Client: The target is a cyclic nucleotide-binding domain-containing protein, with this sequence: MIYEQLRDYIKGRIEVSDESLNTILSYFKPLKHAKNELLVSAGQTSQHTYFVGKGCLRIYYINEEGKDVTRYIAFENQIATALVSFITKAPSAEYIQVIEKSELLYISHEDFNHLLQIVPEWLQFYCRYLERAYVNNTNRLMSFTTMDARERYQLLLKINPTIVKRLPNKIVASYINVSQETLSRLKSKV

The starting binder is: GDSDFSEFYSKEEGKAFQENLLEAIEEAIKNGIFKEELISARDYLRELLKDGHYDAFIALGILVVVLRALGNPEEKAAFLRKLFKS

Computed backbone of the complex, before any changes:
């Protein structure tokens, strides 16, 4: 089941042979985690990239005011990694938290890099992944600098209502960078 | 409103990313890849590092530009091999 999910995910993003897919999938290992477990803590180097078969991961950091701020949420059929720490081996400023009981696949940094060298389709996949990550980060940063709290909430409802519908208010507030009190007021408008 | 914006990545992460990128770009140029995008990225990264302007998001953008400028898979793979090993 989960390996077929990863197969479909990759096939949906690049042209790839079945042989190359089988090779890529052979480097991914299964992992199960309970709610609230940390896969990466700030100060640690991120050694893995994760794929979500069931459940949900979030990537967050603690800002200078001590407030929890969510950068990214990965539901089923999505990838999560502490991207910059994974690329650089520098200590991560981010946490990766399991926020629902999850079934995952993971790949080590060593195996990830090996695939980049031997499977041309994996290289193509990663180049496209980096482009998407850049665009997504740009859009997120622009929303924080150009929109107020109400506008960010309305945008979230439009582009990813599953976050609001599925996740606790604490995490939703953290995702659009508002207080829970502000989120409650925004939600009370129906 | 109720929220102030924070950087997604630390200055430490930004510095490391920029340094690793610069090393990989300089290697590519040393090996004969004389593309305008790489030369511009090299000069920009040198300026950022000299000024202490560390930003992982800027580094990510530069990486995307450089990978697009590298025309063939062998150049991209070699670049990433160097980037990941730095």
């Amino acid at each position: 089941m989960i390996y077929e999910q990863l197969r479909d995910y990759i096939k949906g993003r690049i042209e790839v042979s079945d042989e190359s897919l089988n090779t890529i999938l052979s480097y991914f290992k299964p992992l199960k985690h309970a709610k609230n477990e940390l896969l990466v803590s700030a100060g640690q180097t991120s050694q893995h990239t994760y794929f979500v078969g069931k459940g949900c991961l979030r990537i967050y950091y603690i800002n200078e005011e001590g407030k929890d701020v969510t950068r990214y949420i990965a539901f089923e059929n999505q990838i999560a990694t502490a991207l910059v720490s994974f690329i650089t081996k520098a200590p991560s400023a981010e946490y990766i938290q399991v926020i629902e009981k999850s079934e995952l696949l993971y790949i080590s940094h060593e195996d990830f890099n090996h695939l980049l060298q031997i499977v041309p389709e994996w290289l193509q996949f990663y180049c496209r992944y980096l482009e998407r990550a850049y665009v997504n980060n740009t859009n997120r940063l622009m929303s924080f600098t150009t929109m107020d709290a109400r506008e960010r909430y309305q945008l979230l409802l439009k582009i990813n209502p599953t976050i609001v519908k599925r996740l606790p208010n604490k995490i939703v507030a953290s995702y659009i960078n508002v207080s829970q009190e502000t989120l409650s007021r925004l939600k009370s408008k129906v | 409103g109720d929220s102030d914006f924070s950087e997604f990545y630390s200055k430490e992460e930004g510095k490391a990313f920029q340094e690793n990128l610069l090393e990989a770009i300089e290697e590519a140029i040393k090996n004969g890849i004389f593309k305008e995008e790489l030369i511009s990225a090299r000069d920009y990264l040198r300026e950022l590092l000299k000024d202490g302007h560390y930003d992982a998001f800027i580094a990510l953008g530069i990486l995307v530009v450089v990978l697009r400028a590298l025309g063939n898979p062998e150049e991209k793979a070699a670049f990433l091999r160097k980037l990941f090993k730095s």

Consultant: Every structure and binding outcome here is a prediction, with nothing measured.

Client: Does N20K+K85N weaken or strengthen the binder's grip?

Consultant: It strengthens the predicted grip, and this variant becomes the incumbent. In helix 1, N20 only grazes target T88, whereas K20 rests against it and hydrogen-bonds to its backbone. Position 85 in helix 4 stays peripheral. Lysine's reach may help, but neither mutation is tested alone.

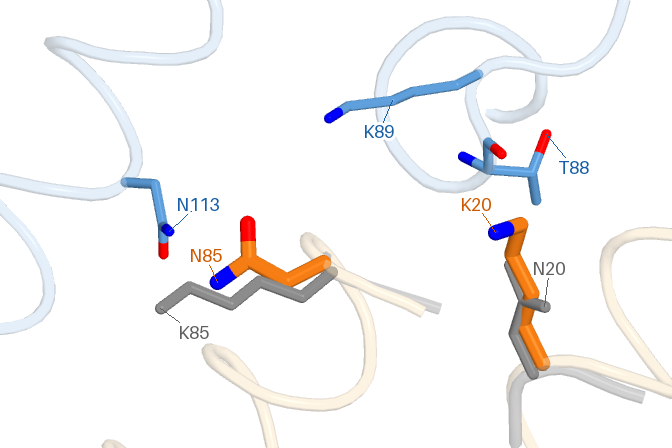
N20K+K85N beside target T88, K89 and N113, with old side chains gray, new ones orange and target residues blue. Each close-up shows one of several predicted models, with close polar atoms joined by dashes; a bond that most other predictions lack is treated as absent in the text.

Client: Does F84M tend to improve or spoil binding?

Consultant: It tends to improve modelled binding, so it is kept. In helix 4, methionine retains phenylalanine's contacts with target F86, I87, N113 and Y126, gives up F112 and L116, and trades packing against H109 for a backbone hydrogen bond. A flexible hydrophobic chain may fit here more comfortably than a ring.

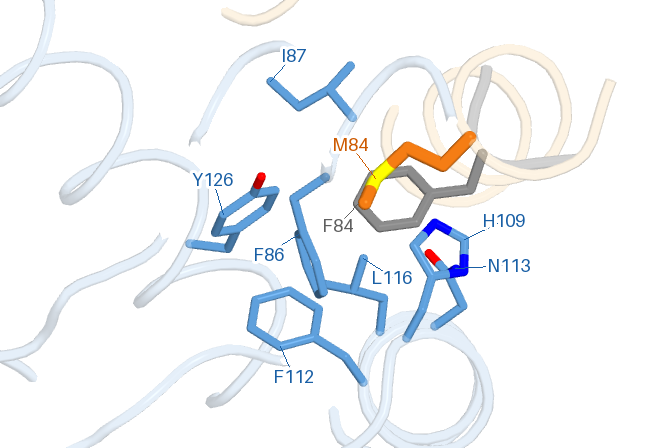
F84M among target F86, I87, H109, N113 and Y126.

Client: Does Y9M leave binding unchanged?

Consultant: No, predicted binding drops sharply. This loop position still touches target V84, but tyrosine's hydrogen bond to N137 disappears, and neighboring binder F8 loses target N137, R140 and L141. The tyrosine probably helps hold the loop in place.

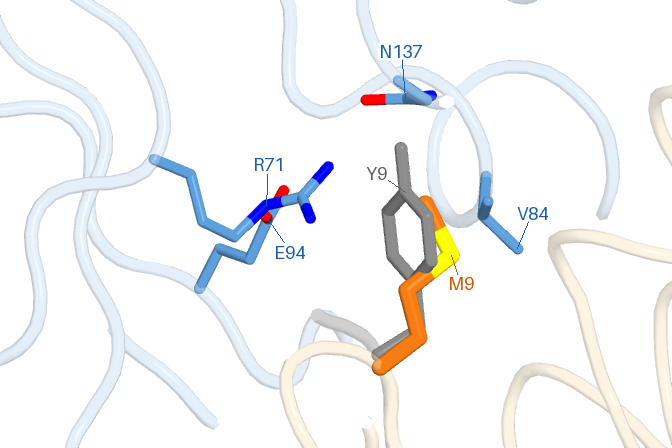
Y9M with target R71, V84, E94 and N137.

Client: Is the grip weaker or stronger with F17L+K20Y?

Consultant: Much weaker, by prediction. In helix 1, F17 covers target V84, I87 and T88, while the smaller leucine misses I87. Y20 still meets target T88 but lacks lysine's hydrogen bond. Either loss could matter.

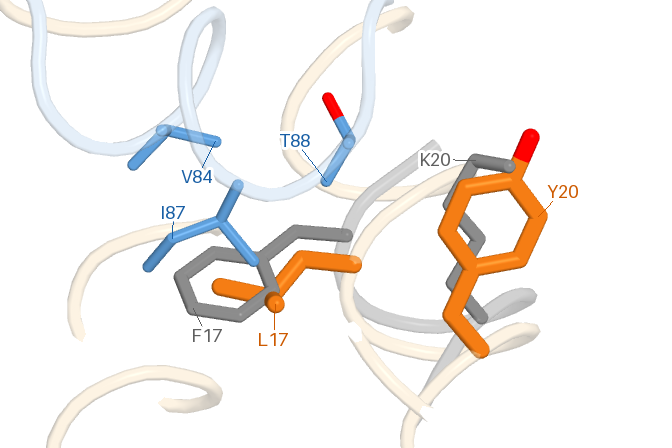
F17L+K20Y against target V84, I87 and T88.

Client: Does F57D improve binding or spoil it?

Consultant: It improves computed binding and joins the incumbent. In helix 3, F57 lies against target Y134, N137, T138 and L141, while aspartate keeps only L141. Binder Y9 also gains contact with target E94, but hydrogen bonds to target N137 and T88 are lost. The contacts do not explain the improvement.

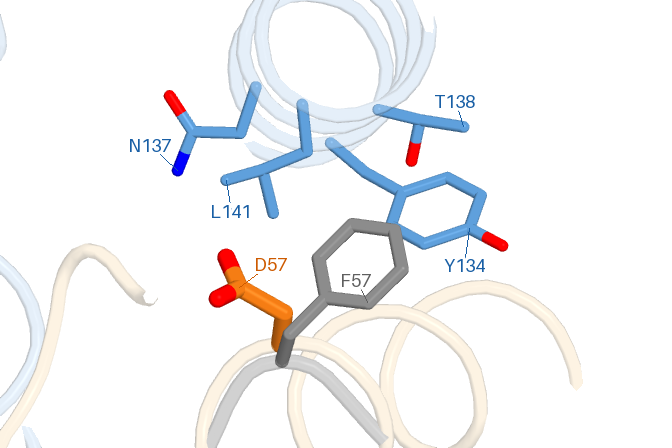
F57D near target Y134, N137, T138 and L141.

Client: Is binding unchanged by A77S?

Consultant: Yes, the prediction is about the same, so alanine stays. Both residues make a backbone hydrogen bond from helix 4 to target Q117, and the added hydroxyl seems to offer nothing more.

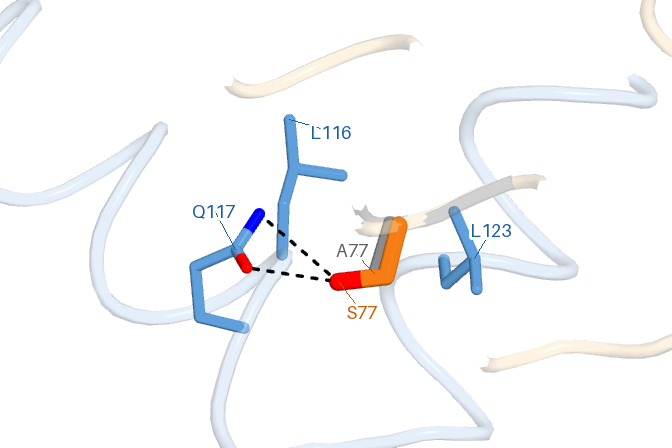
A77S beside target L116, Q117 and L123.

Client: Does K20E+L67E loosen or tighten the grip?

Consultant: It loosens the modelled grip greatly. Position 20 still touches target T88, and position 67 in helix 3 still touches C127, but binder V64 loses target L130 and binder A77 loses its hydrogen bond. Putting a charge where leucine packs is plausibly costly, though the charge reversal at 20 may contribute.

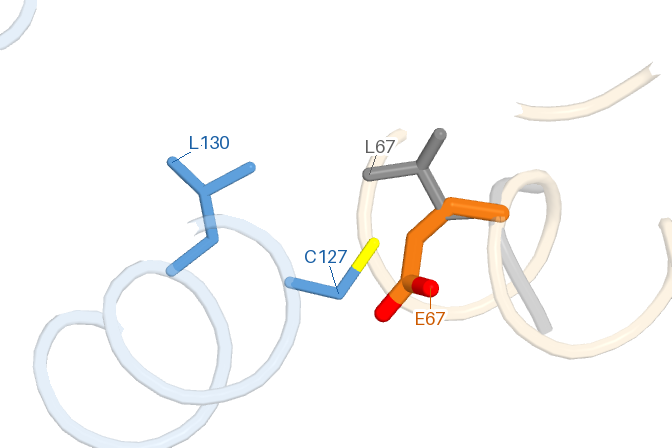
L67E next to target C127 and L130.

Client: Does L60Y+N85Y tend to help or harm binding?

Consultant: It is predicted to harm it badly. In helix 3, Y60 keeps leucine's contacts with target L83, A133 and Y134 and adds hydrogen bonds to the target backbone, while binder Y85 settles against target N113. Yet binder L63 and V64 both lose target L130. The larger ring at 60 may displace its neighbors, although its effect is not isolated.

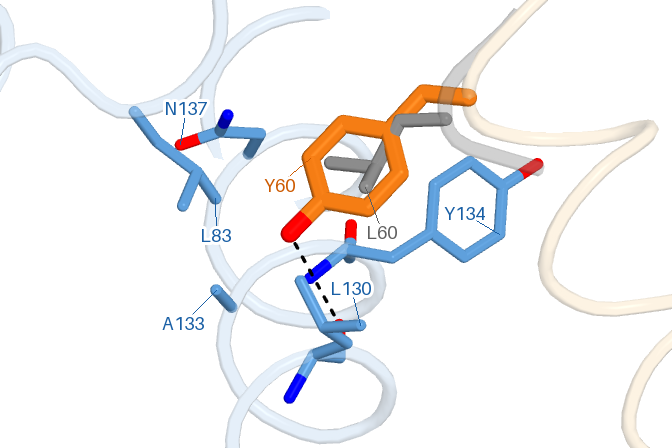
L60Y among target L83, L130, A133, Y134 and N137.

Client: Does F17M+A56V leave binding as it is?

Consultant: No, expected binding falls steeply. Methionine keeps target I87 and T88 but loses phenylalanine's contact with V84. Position 56 in helix 3 touches that same valine before and after. Losing the ring, crowding the site with a branched side chain, or both could be responsible.

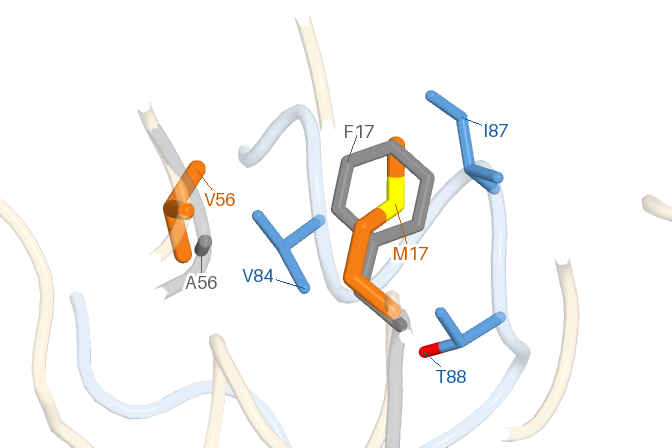
F17M+A56V around target V84, I87 and T88.

Client: Does the binder mutation L83Y weaken or strengthen the hold?

Consultant: It greatly weakens the predicted hold. Like leucine, tyrosine reaches target I87 from helix 4, but adjacent binder M84 loses both that residue and its hydrogen bond to target H109. The added bulk seems to unseat the methionine.

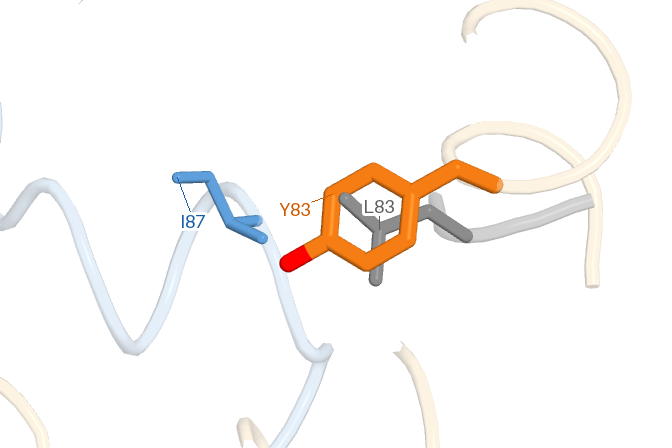
L83Y against target I87.

Client: Is R81L likely to improve or spoil binding?

Consultant: It seems to do neither in the predictions. In helix 4, leucine keeps arginine's contact with target Q117 and adds N113 and L116, while binder A77 loses its hydrogen bond. The wider contact brings no clear benefit, and the incumbent stands.

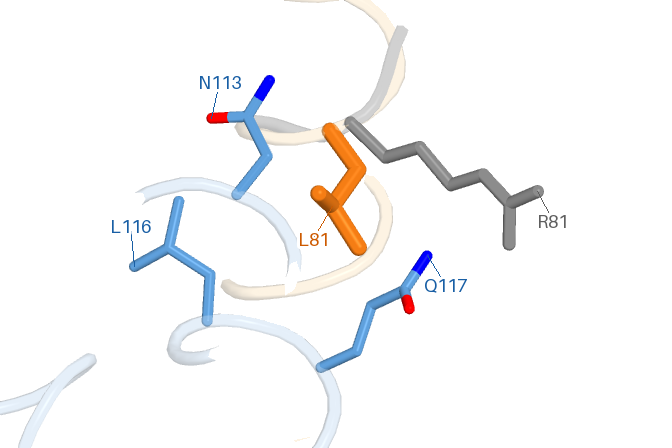
R81L with target N113, L116 and Q117.

Client: Does binding stay the same with L80M?

Consultant: Yes, computed binding is essentially unchanged. L80 in helix 4 only skims target L116, L123 and Y126. Methionine engages Y126, but binder M84 loses it, so one contact may simply replace another.

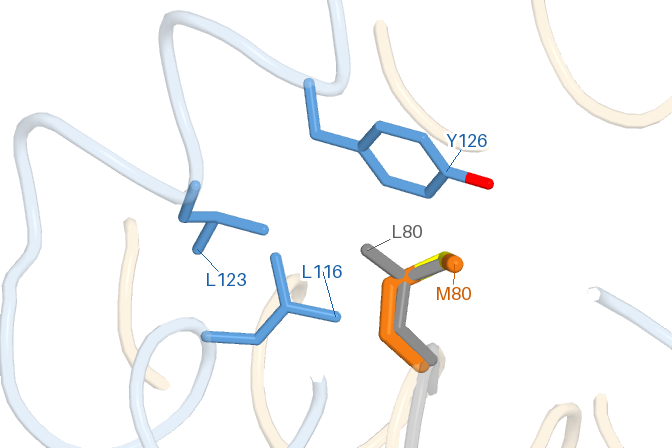
L80M near target L116, L123 and Y126.

Client: Does M84E make the grip weaker or stronger?

Consultant: Weaker, as modelled. Glutamate hydrogen-bonds to target N113 and touches K89 and H109, but abandons methionine's contacts with F86, I87 and Y126. Polar partners apparently cannot make up for that hydrophobic packing.

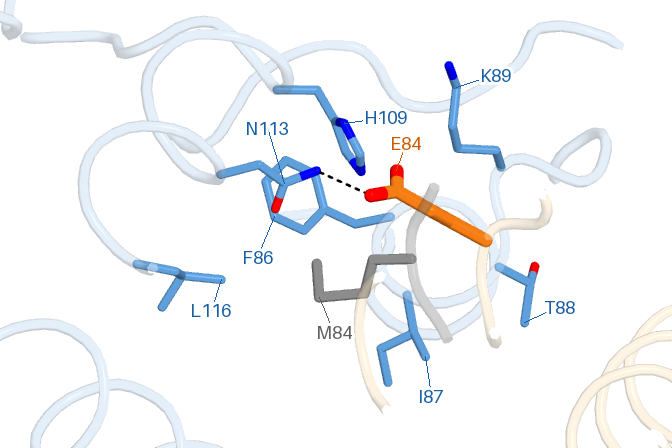
M84E among target F86, I87, K89, H109 and N113.

Client: Does G1S+E7S tend to improve or spoil binding?

Consultant: Neither, by prediction. In the binder's opening loop, S1 loses glycine's faint contact with target S179, and S7 loses glutamate's backbone hydrogen bond to target Y61. Neither interaction appears essential.

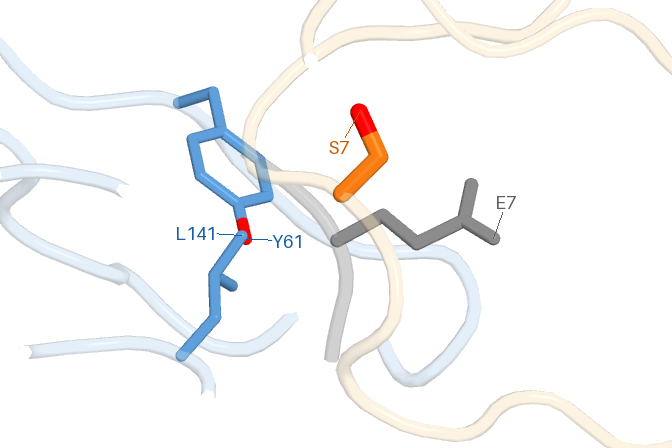
E7S beside target Y61 and L141.

Client: Does G1H+P73V leave binding unchanged?

Consultant: Yes, expected binding is much the same. Histidine finds no steady partner. In helix 4, proline just brushes target L123, while valine sits against it and P120, to no evident advantage.

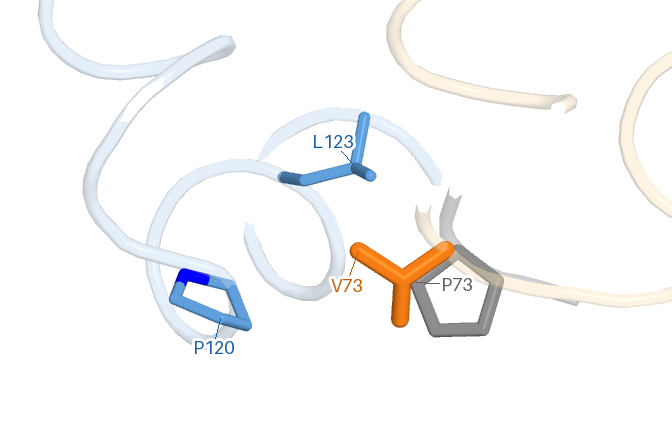
P73V next to target P120 and L123.

Client: Does E7R+K20Q weaken or strengthen the grip?

Consultant: Neither, the predicted grip hardly moves. Arginine loses the loop's backbone hydrogen bond to target Y61. Glutamine touches target T88, as lysine does, and adds a hydrogen bond to its backbone. The effects may be small or may cancel.

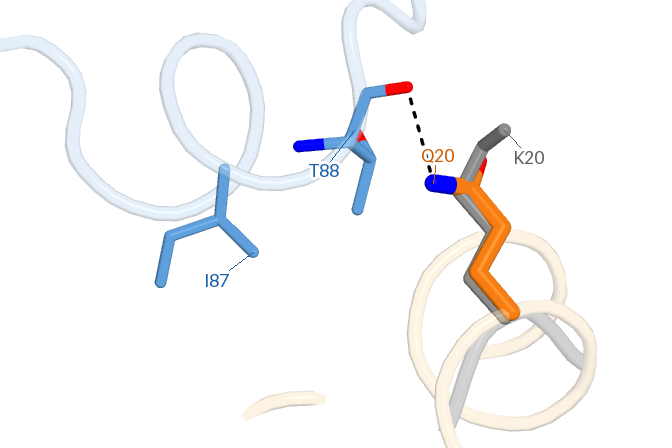
K20Q with target I87 and T88.

Client: Does G1S alone help or harm binding?

Consultant: It seems to do neither to modelled binding. Glycine's glancing contact with target S179 goes and serine makes no lasting one, suggesting that the tip of the chain contributes little.

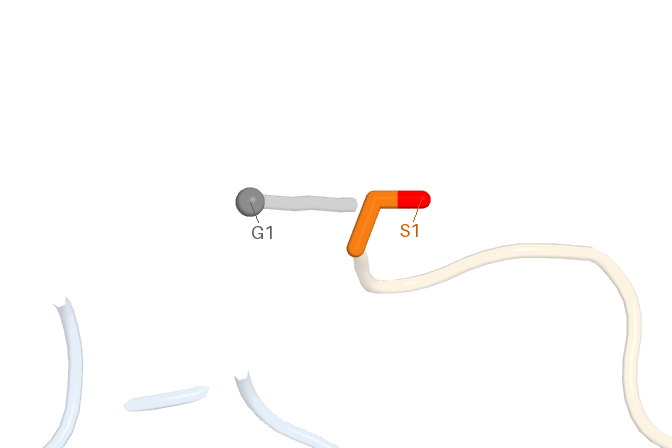
G1S, with the old binder laid onto the new pose and no target residue close enough to draw.

Client: Is binding unchanged with S3G+E13I?

Consultant: No, predicted binding goes far down. In helix 1, E13 touches target V84, S92 and A93 and hydrogen-bonds to the A93 backbone. Isoleucine's side chain cannot form that bond and meets only V84 and S85. Glycine at binder position 3 largely releases target N177 and may loosen the loop, so either mutation could be at fault.

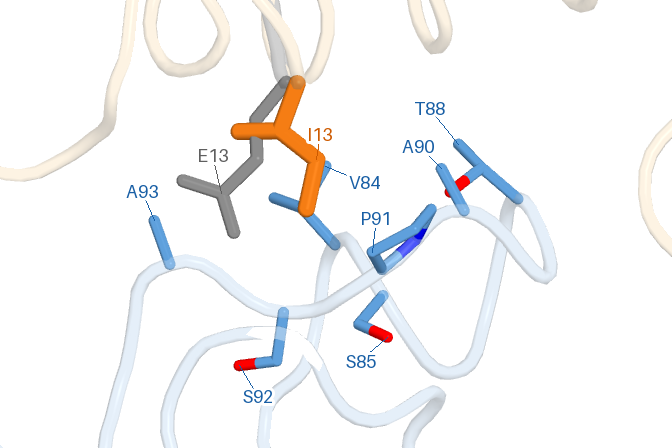
E13I near target V84, S85, S92 and A93.

Client: Which design is best overall?

Consultant: The incumbent carrying N20K+F57D+F84M+K85N, which is predicted to bind far better than the start: GDSDFSEFYSKEEGKAFQEKLLEAIEEAIKNGIFKEELISARDYLRELLKDGHYDADIALGILVVVLRALGNPEEKAAFLRKLMNS

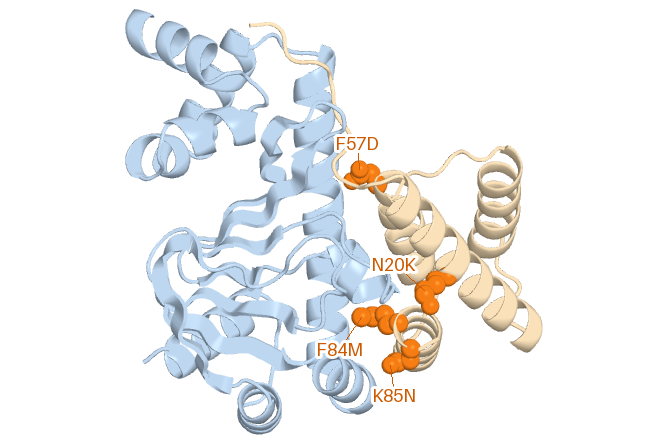
The final complex, with the target pale blue, the binder pale orange and side chains that differ from the start as orange spheres.

Client: What does this target want from a binder?

Consultant: The predictions favor closely fitted hydrophobic side chains around target V84 and I87: an aromatic F17, a small A56, leucine at binder position 83 and a flexible M84. In helix 3, they favor aliphatic L60, L63, V64 and L67 along the target helix from C127 to Y134, with binder R68 forming a salt bridge to target E131.

They also favor aromatic F8 and Y9 against target R71, a glutamate at 13 that reaches the target backbone, a long polar residue at 20, and aspartate over phenylalanine at 57. Single mutations support the choices at 9, 57, 83 and 84, while the rest depend on paired mutations or contacts alone.

The changes tried at binder positions 1, 7, 73, 77, 80 and 81 make little predicted difference. The predictions argue against removing the rings at 9 or 17, adding bulk at 56, 60 or 83, making 13 hydrophobic, or placing an acidic side chain at 67 or 84.